Reshaping a minibinder against a Bacteroides xylanase

The starting design is a 65-residue minibinder that lays one of its strands alongside a strand of its target, a Bacteroides endo-1,4-beta-xylanase. All structures and binding changes here come from computation, and none has been measured in the lab.

Target sequence: MATADVPQGPFRQEVKQPIWDEKSIDTSLFIDDDGTPYLYFVRFTDGNVIWVAEMNDDLTGIKQETLTECIKVGEPWELSQDKPARVAEGPSVLKKEDVYYLVYSANHFESKNYGVGYATSDSPMGPWKKYEGNPILQRADGLTGTGHGAPFRCKDGSWKYIFHAHWDSTKVQPRTSYIKDFAISDQRTVSIGGTLVRPQVLGSTSPEK

Starting design: MLDISSKKYFVIRDSDGDILGIIPKKNVRQLVLMNDDDGSITIIITQDDDDDPLIFVGDKLKLEF

On the binder's third strand, R29, L31 and L33 form backbone hydrogen bonds with target I31, L29 and T27, while D36 reaches target H164 and R175. To one side, binder F10 and F65 cover target L29, L59, W20 and T60. To the other, binder P53 and I55 rest on target F152. Each mutant is built on the reference, the best design so far, and compared with it.

1. What do V32R, D37E and P53R do, where the old residues touch target A150, F109 and F152, respectively? Predicted binding is sharply reduced. R32 gains a salt bridge to target D26 and E37 a hydrogen bond to Q173, but binder M34 and N35 lose contacts. The long arginine may crowd its neighbors on the strand.

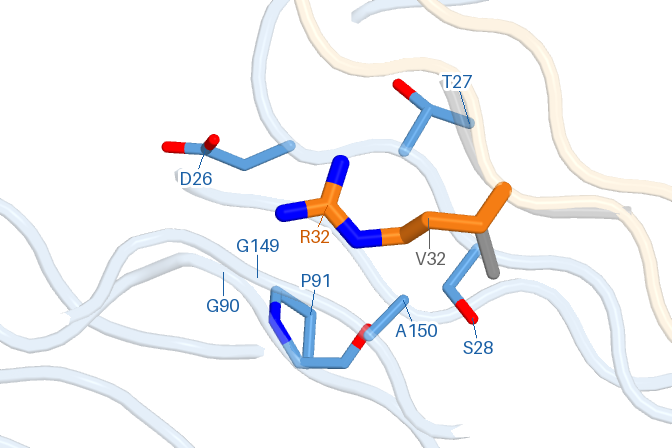
V32R near target D26, S28 and A150, with the old side chain gray, the new one orange and target residues blue. Each close-up shows one of several predicted models, with close polar atoms joined by dashes; the discussion ignores those that don't recur across predictions.

2. How about L31T, N35L and D50S? Binder L31 lies against target W20 and L29, N35 hydrogen-bonds to E22 and D26, and D50 grazes R153 and K155. The mutant badly underperforms in silico. The binder shifts, and its positions 31, 63 and 65 all leave target W20. Uncovering that aromatic ring is a plausible cost, as is the hydrogen bond to E22 that leucine's side chain cannot make.

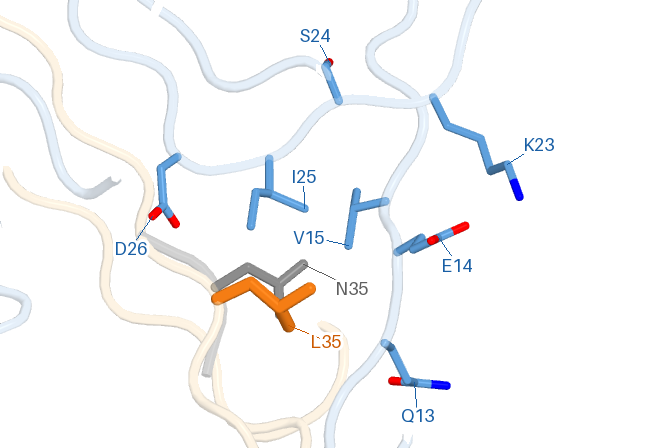
N35L with target V15, I25 and D26.

3. What follows from L20F, N35F and D52S, where the old residues meet target T205, the E22 and D26 backbone, and K155 and K209? The set is predicted to destabilize the complex severely. No reliable placement emerges, so the contacts offer no explanation, though this is another nonpolar replacement for N35.

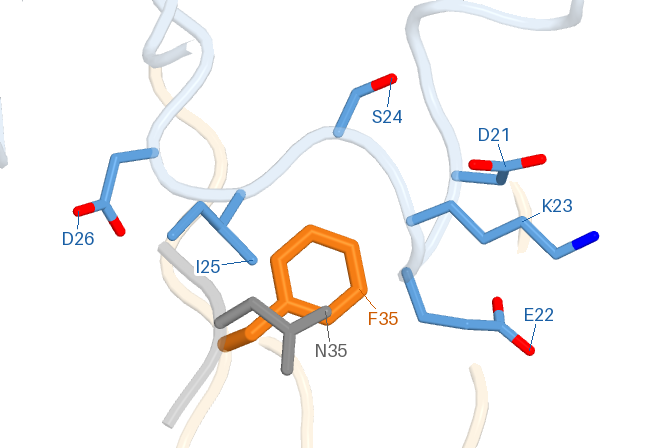
N35F beside target E22, I25 and D26.

4. Can the interface take L33I, D38E and D52P? Binder L33 pairs with target T27, D38 brushes Q173, and D52 hydrogen-bonds to the K155 backbone. These replacements are expected to hurt. I33 keeps the pairing and adds target W20, and E38 reaches P174. However, P52 lacks the hydrogen bond and binder M34 slips off target A150, losses that may outweigh the gains.

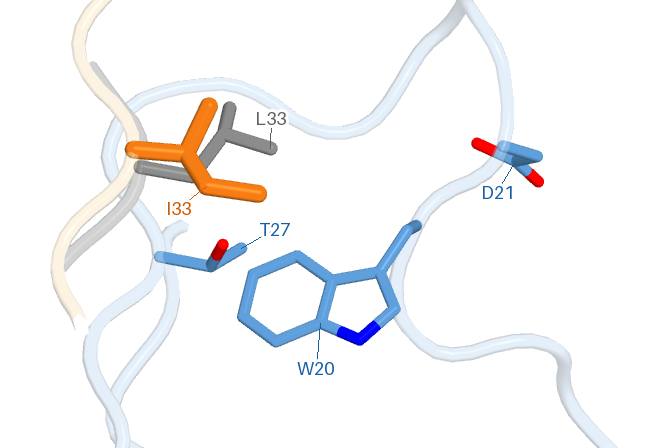
L33I with target W20, D21 and T27.

5. What of Q30V, D49E and V57N? Binder Q30 hydrogen-bonds to the backbone of target V93, D49 forms a salt bridge with R153, and V57 skims G203. Predicted binding is greatly reduced. The modelled position is too uncertain to show which replacement matters.

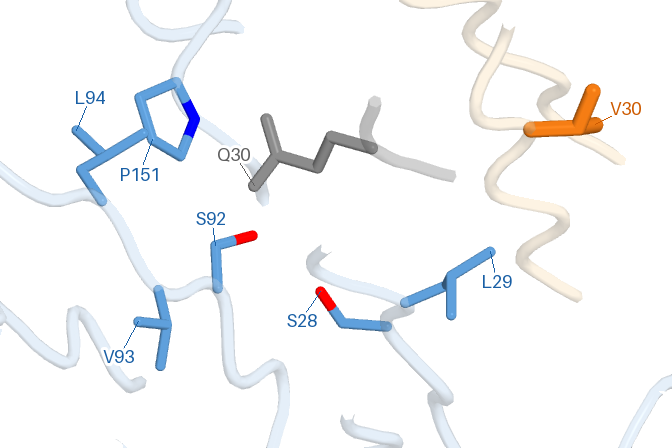
Q30V, overlaid on the earlier pose, near target L29, S92 and V93.

6. Suppose we make R29F, M34T and I55T, where R29 pairs with target I31 and bridges to D33, M34 covers H148, G149 and A150, and I55 touches F152? The mutant underperforms by a wide margin in silico. It has no trustworthy pose to inspect, but two short, polar threonines would presumably cover less surface than the residues they replace.

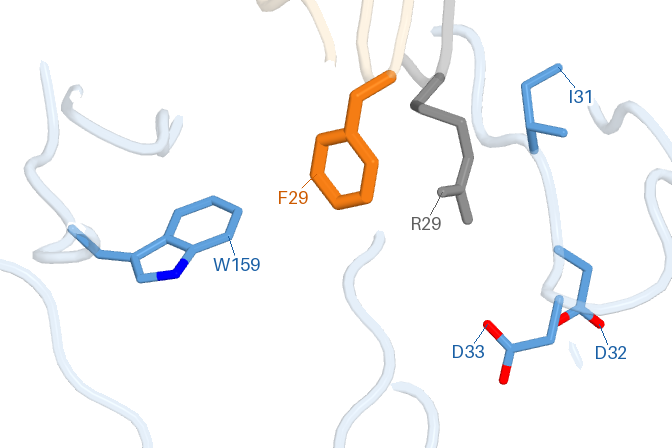
R29F near target I31, D33 and W159.

7. How do M34L, D36E and V57L fare? Binder M34 covers target H148 through A150, D36 engages H164 and R175, and V57 is just within reach of G203. Predicted binding is improved, and this mutant becomes the reference. In a shifted pose, L34 stays on target H148 and G149, E36 keeps H164 but not R175, and L57 reaches P199. Binder L33 and N35 also gain contacts along target I25 to T27, so a better-seated strand may be the reason.

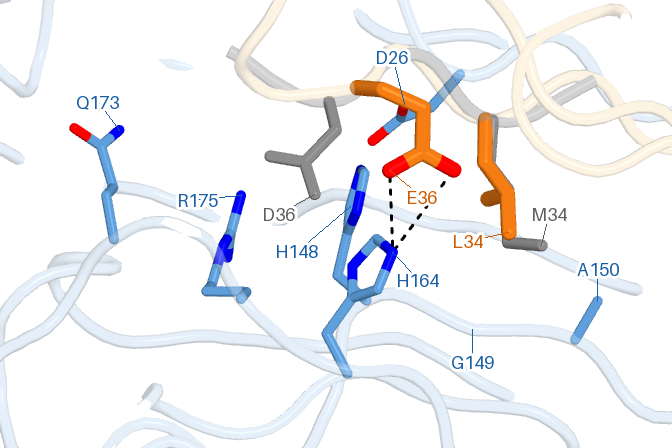
M34L and D36E with target H148, G149, H164 and R175.

8. What happens with L31Q, D49G and K62S, given that L31 pairs with and rests against target L29, D49 holds R153, and K62 grazes L202? They are predicted to destabilize the complex heavily. No dependable pose results. A polar amide beside the target's leucine and the loss of a charge partner for R153 are both possible causes.

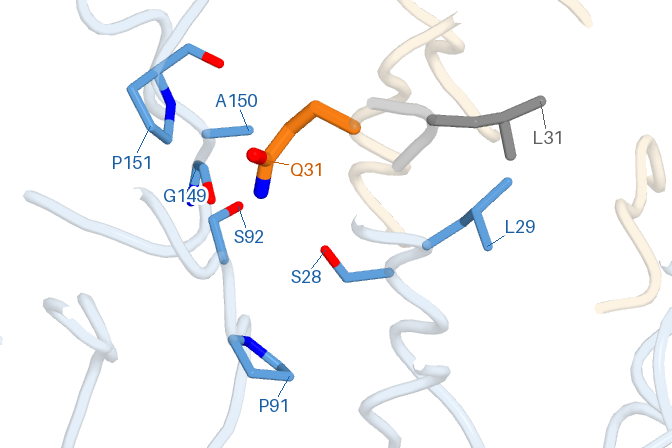
L31Q, overlaid on the earlier pose, near target S28, L29 and P151.

9. Do L2I, I4Y and R29I matter? Binder L2 skims target P18, I4 touches P18 and T60, and R29 pairs with I31. Predicted binding is essentially unchanged, and the reference stays. Neither I2 nor Y4 keeps a steady contact, and I29 only brushes the target, while binder E36 and D52 gain hydrogen bonds. The old contacts may be dispensable, or the gains may offset them.

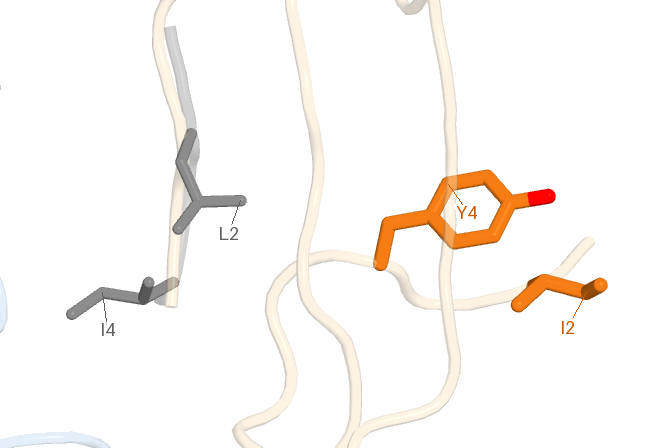
I4Y and L2I, with the old binder overlaid on the new pose and no target residue close enough to draw.

10. Where do Q30S, D37P and D50N lead? Binder Q30 now only skirts target V93 and its neighbors, D37 touches Q173 and bridges to R175, and D50 grazes R153 and K155. The mutant outperforms the reference in silico and takes its place. P37 settles against target F109, and binder E36 engages both H148 and H164, while S30 and N50 make little contact. Proline's nonpolar ring plausibly suits the phenylalanine and steadies the end of the strand, though its share is not isolated.

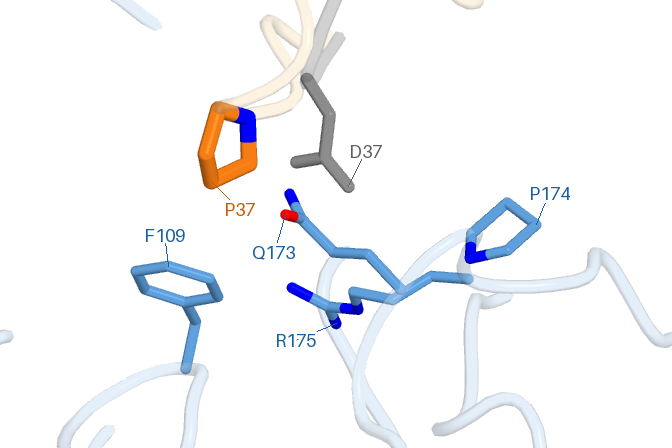
D37P with target F109, Q173 and R175.

11. What about S30K, L31A and E36D, where S30 brushes target L29, L31 lies against it, and E36 reaches H148, H164 and R175? The combination is expected to hurt. K30 adds hydrogen bonds to target S92 and V93, and A31 still pairs with L29, but the shorter D36 misses H148. Glutamate's extra reach and leucine's bulk may be worth more than the new bonds.

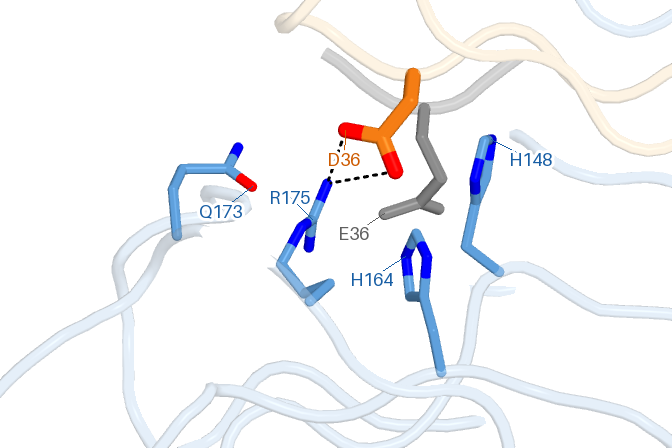
E36D among target H148, H164 and R175.

12. How does the complex respond to V32Y, D52Y and L57S? Binder V32 touches target A150, D52 holds K155, and L57 lies loosely near I162, S177 and P199. Predicted binding is reduced. Y32 spreads over target S28, S92, A150 and P151, Y52 moves to I179, and S57 pairs with L202, but binder E36 loses its hydrogen bond to H164. As with arginine, bulk at position 32 may unseat the residues farther along.

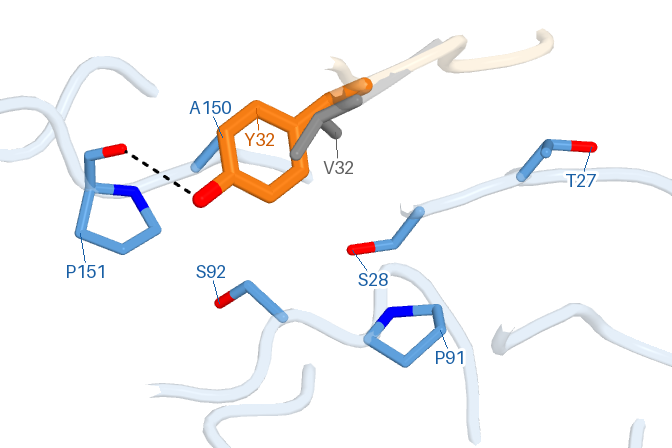
V32Y with target S28, S92, A150 and P151.

13. And D18N, V32T and I44V, where D18 has no steady partner, V32 touches target A150, and I44 touches I162? They are predicted to stabilize the complex, and all three enter the reference. T32 keeps target A150 and hydrogen-bonds to S28 and S92, probably because it adds a hydroxyl at about valine's size. N18 remains free, V44 meets target A150 and F152, and binder T46 and P53 gain contacts with R153, so the benefit may be shared.

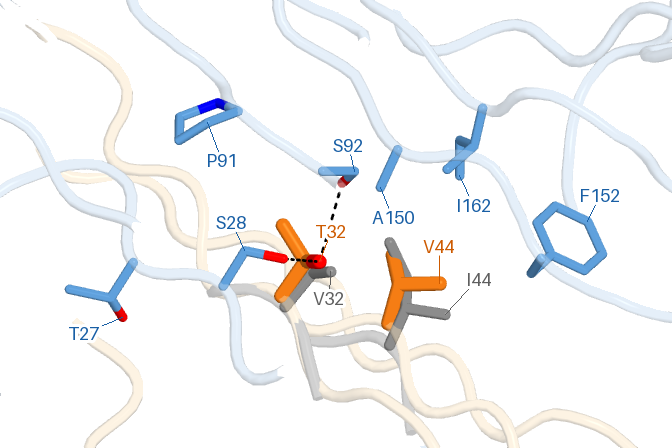
V32T and I44V with target S28, S92, A150 and F152.

14. What comes of L20S, L34K and F65E? Binder L20 now has no lasting contact, L34 covers target H148 and G149, and F65 lies on W20 and T60. The mutant strongly underperforms in silico. K34 keeps its partners and adds a hydrogen bond, but E65 abandons target W20 and T60. Trading an aromatic ring for a charge likely leaves that patch bare, and S20 could also disturb the binder's own fold.

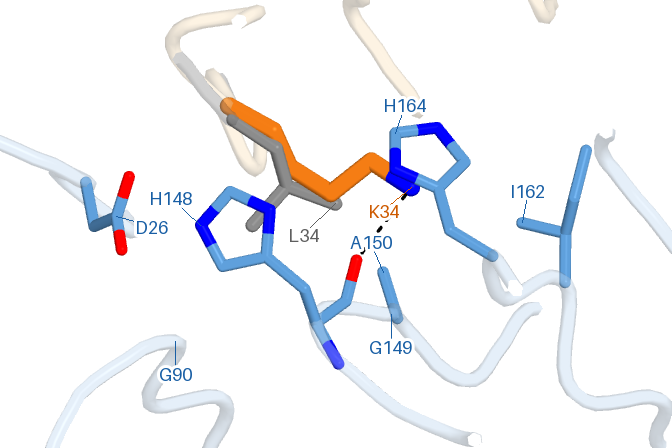
L34K beside target D26, H148 and G149.

15. What is the effect of K7R, R29M and I55T, where K7 touches target T60, R29 pairs with I31, and I55 lies against F152 and I162? They are expected to hurt considerably. R7 and M29 retain those contacts, whereas T55 has no steady partner, and binder T46 and L57 lose their holds on target R153 and P199. This points to a need for a larger hydrophobic residue at 55, although I55T never appears alone.

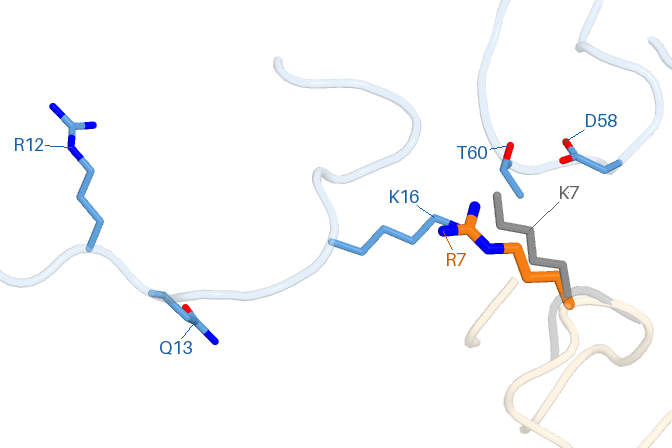
K7R near target D58 and T60.

16. How do F10W, L31A and P53H compare? Binder F10 touches target L29 and L59, L31 rests on L29, and P53 lies across F152, R153 and C154. Predicted binding is steeply reduced. W10 keeps both partners, but A31 retains only its backbone pairing, and H53 leaves target F152 for R153 and W159. Thinner hydrophobic cover on target L29 and F152 is a reasonable explanation.

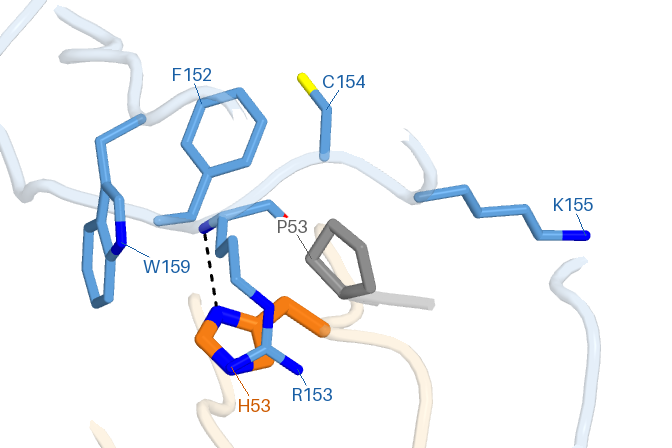
P53H with target F152, R153 and W159.

The best design overall is mutant 13, which carries D18N, Q30S, V32T, M34L, D36E, D37P, I44V, D50N and V57L. It far outperforms the starting design in silico, and its interface is predicted with confidence.

Final design: MLDISSKKYFVIRDSDGNILGIIPKKNVRSLTLLNEPDGSITIVITQDDNDDPLIFLGDKLKLEF

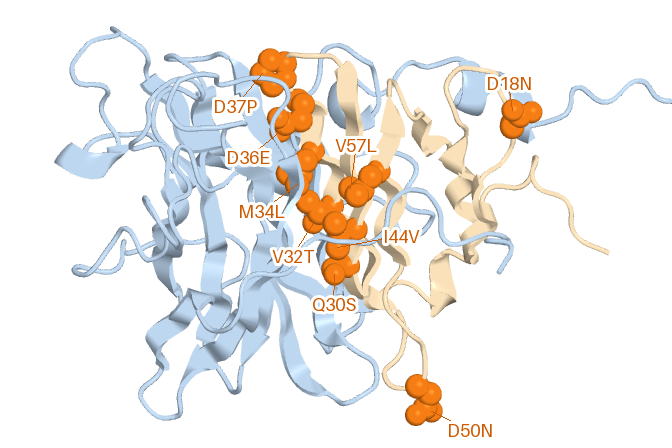
The whole final complex, with the target pale blue, the binder pale orange and side chains that differ from the start as orange spheres.

What does this target want? Since the replacements come in groups, each preference is an inference. The predictions favor a binder strand paired with target T27 to I31, with leucine at binder position 31 against target L29 and a compact threonine at 32 between S28, S92 and A150. Farther along, they favor leucine at 34 over target H148 and G149, asparagine at 35 by D26, glutamate at 36 for H148, H164 and R175, and proline at 37 on F109.

On the flanks, they favor binder V44, P53 and I55 around target F152, L57 near P199, D49 opposite R153, and F65 on W20. They disfavor bulk at binder position 32, nonpolar residues at 35, and smaller or polar residues at 31, 55 and 65. New hydrogen bonds seem to pay when the surrounding fit survives, and seldom when hydrophobic cover is given up.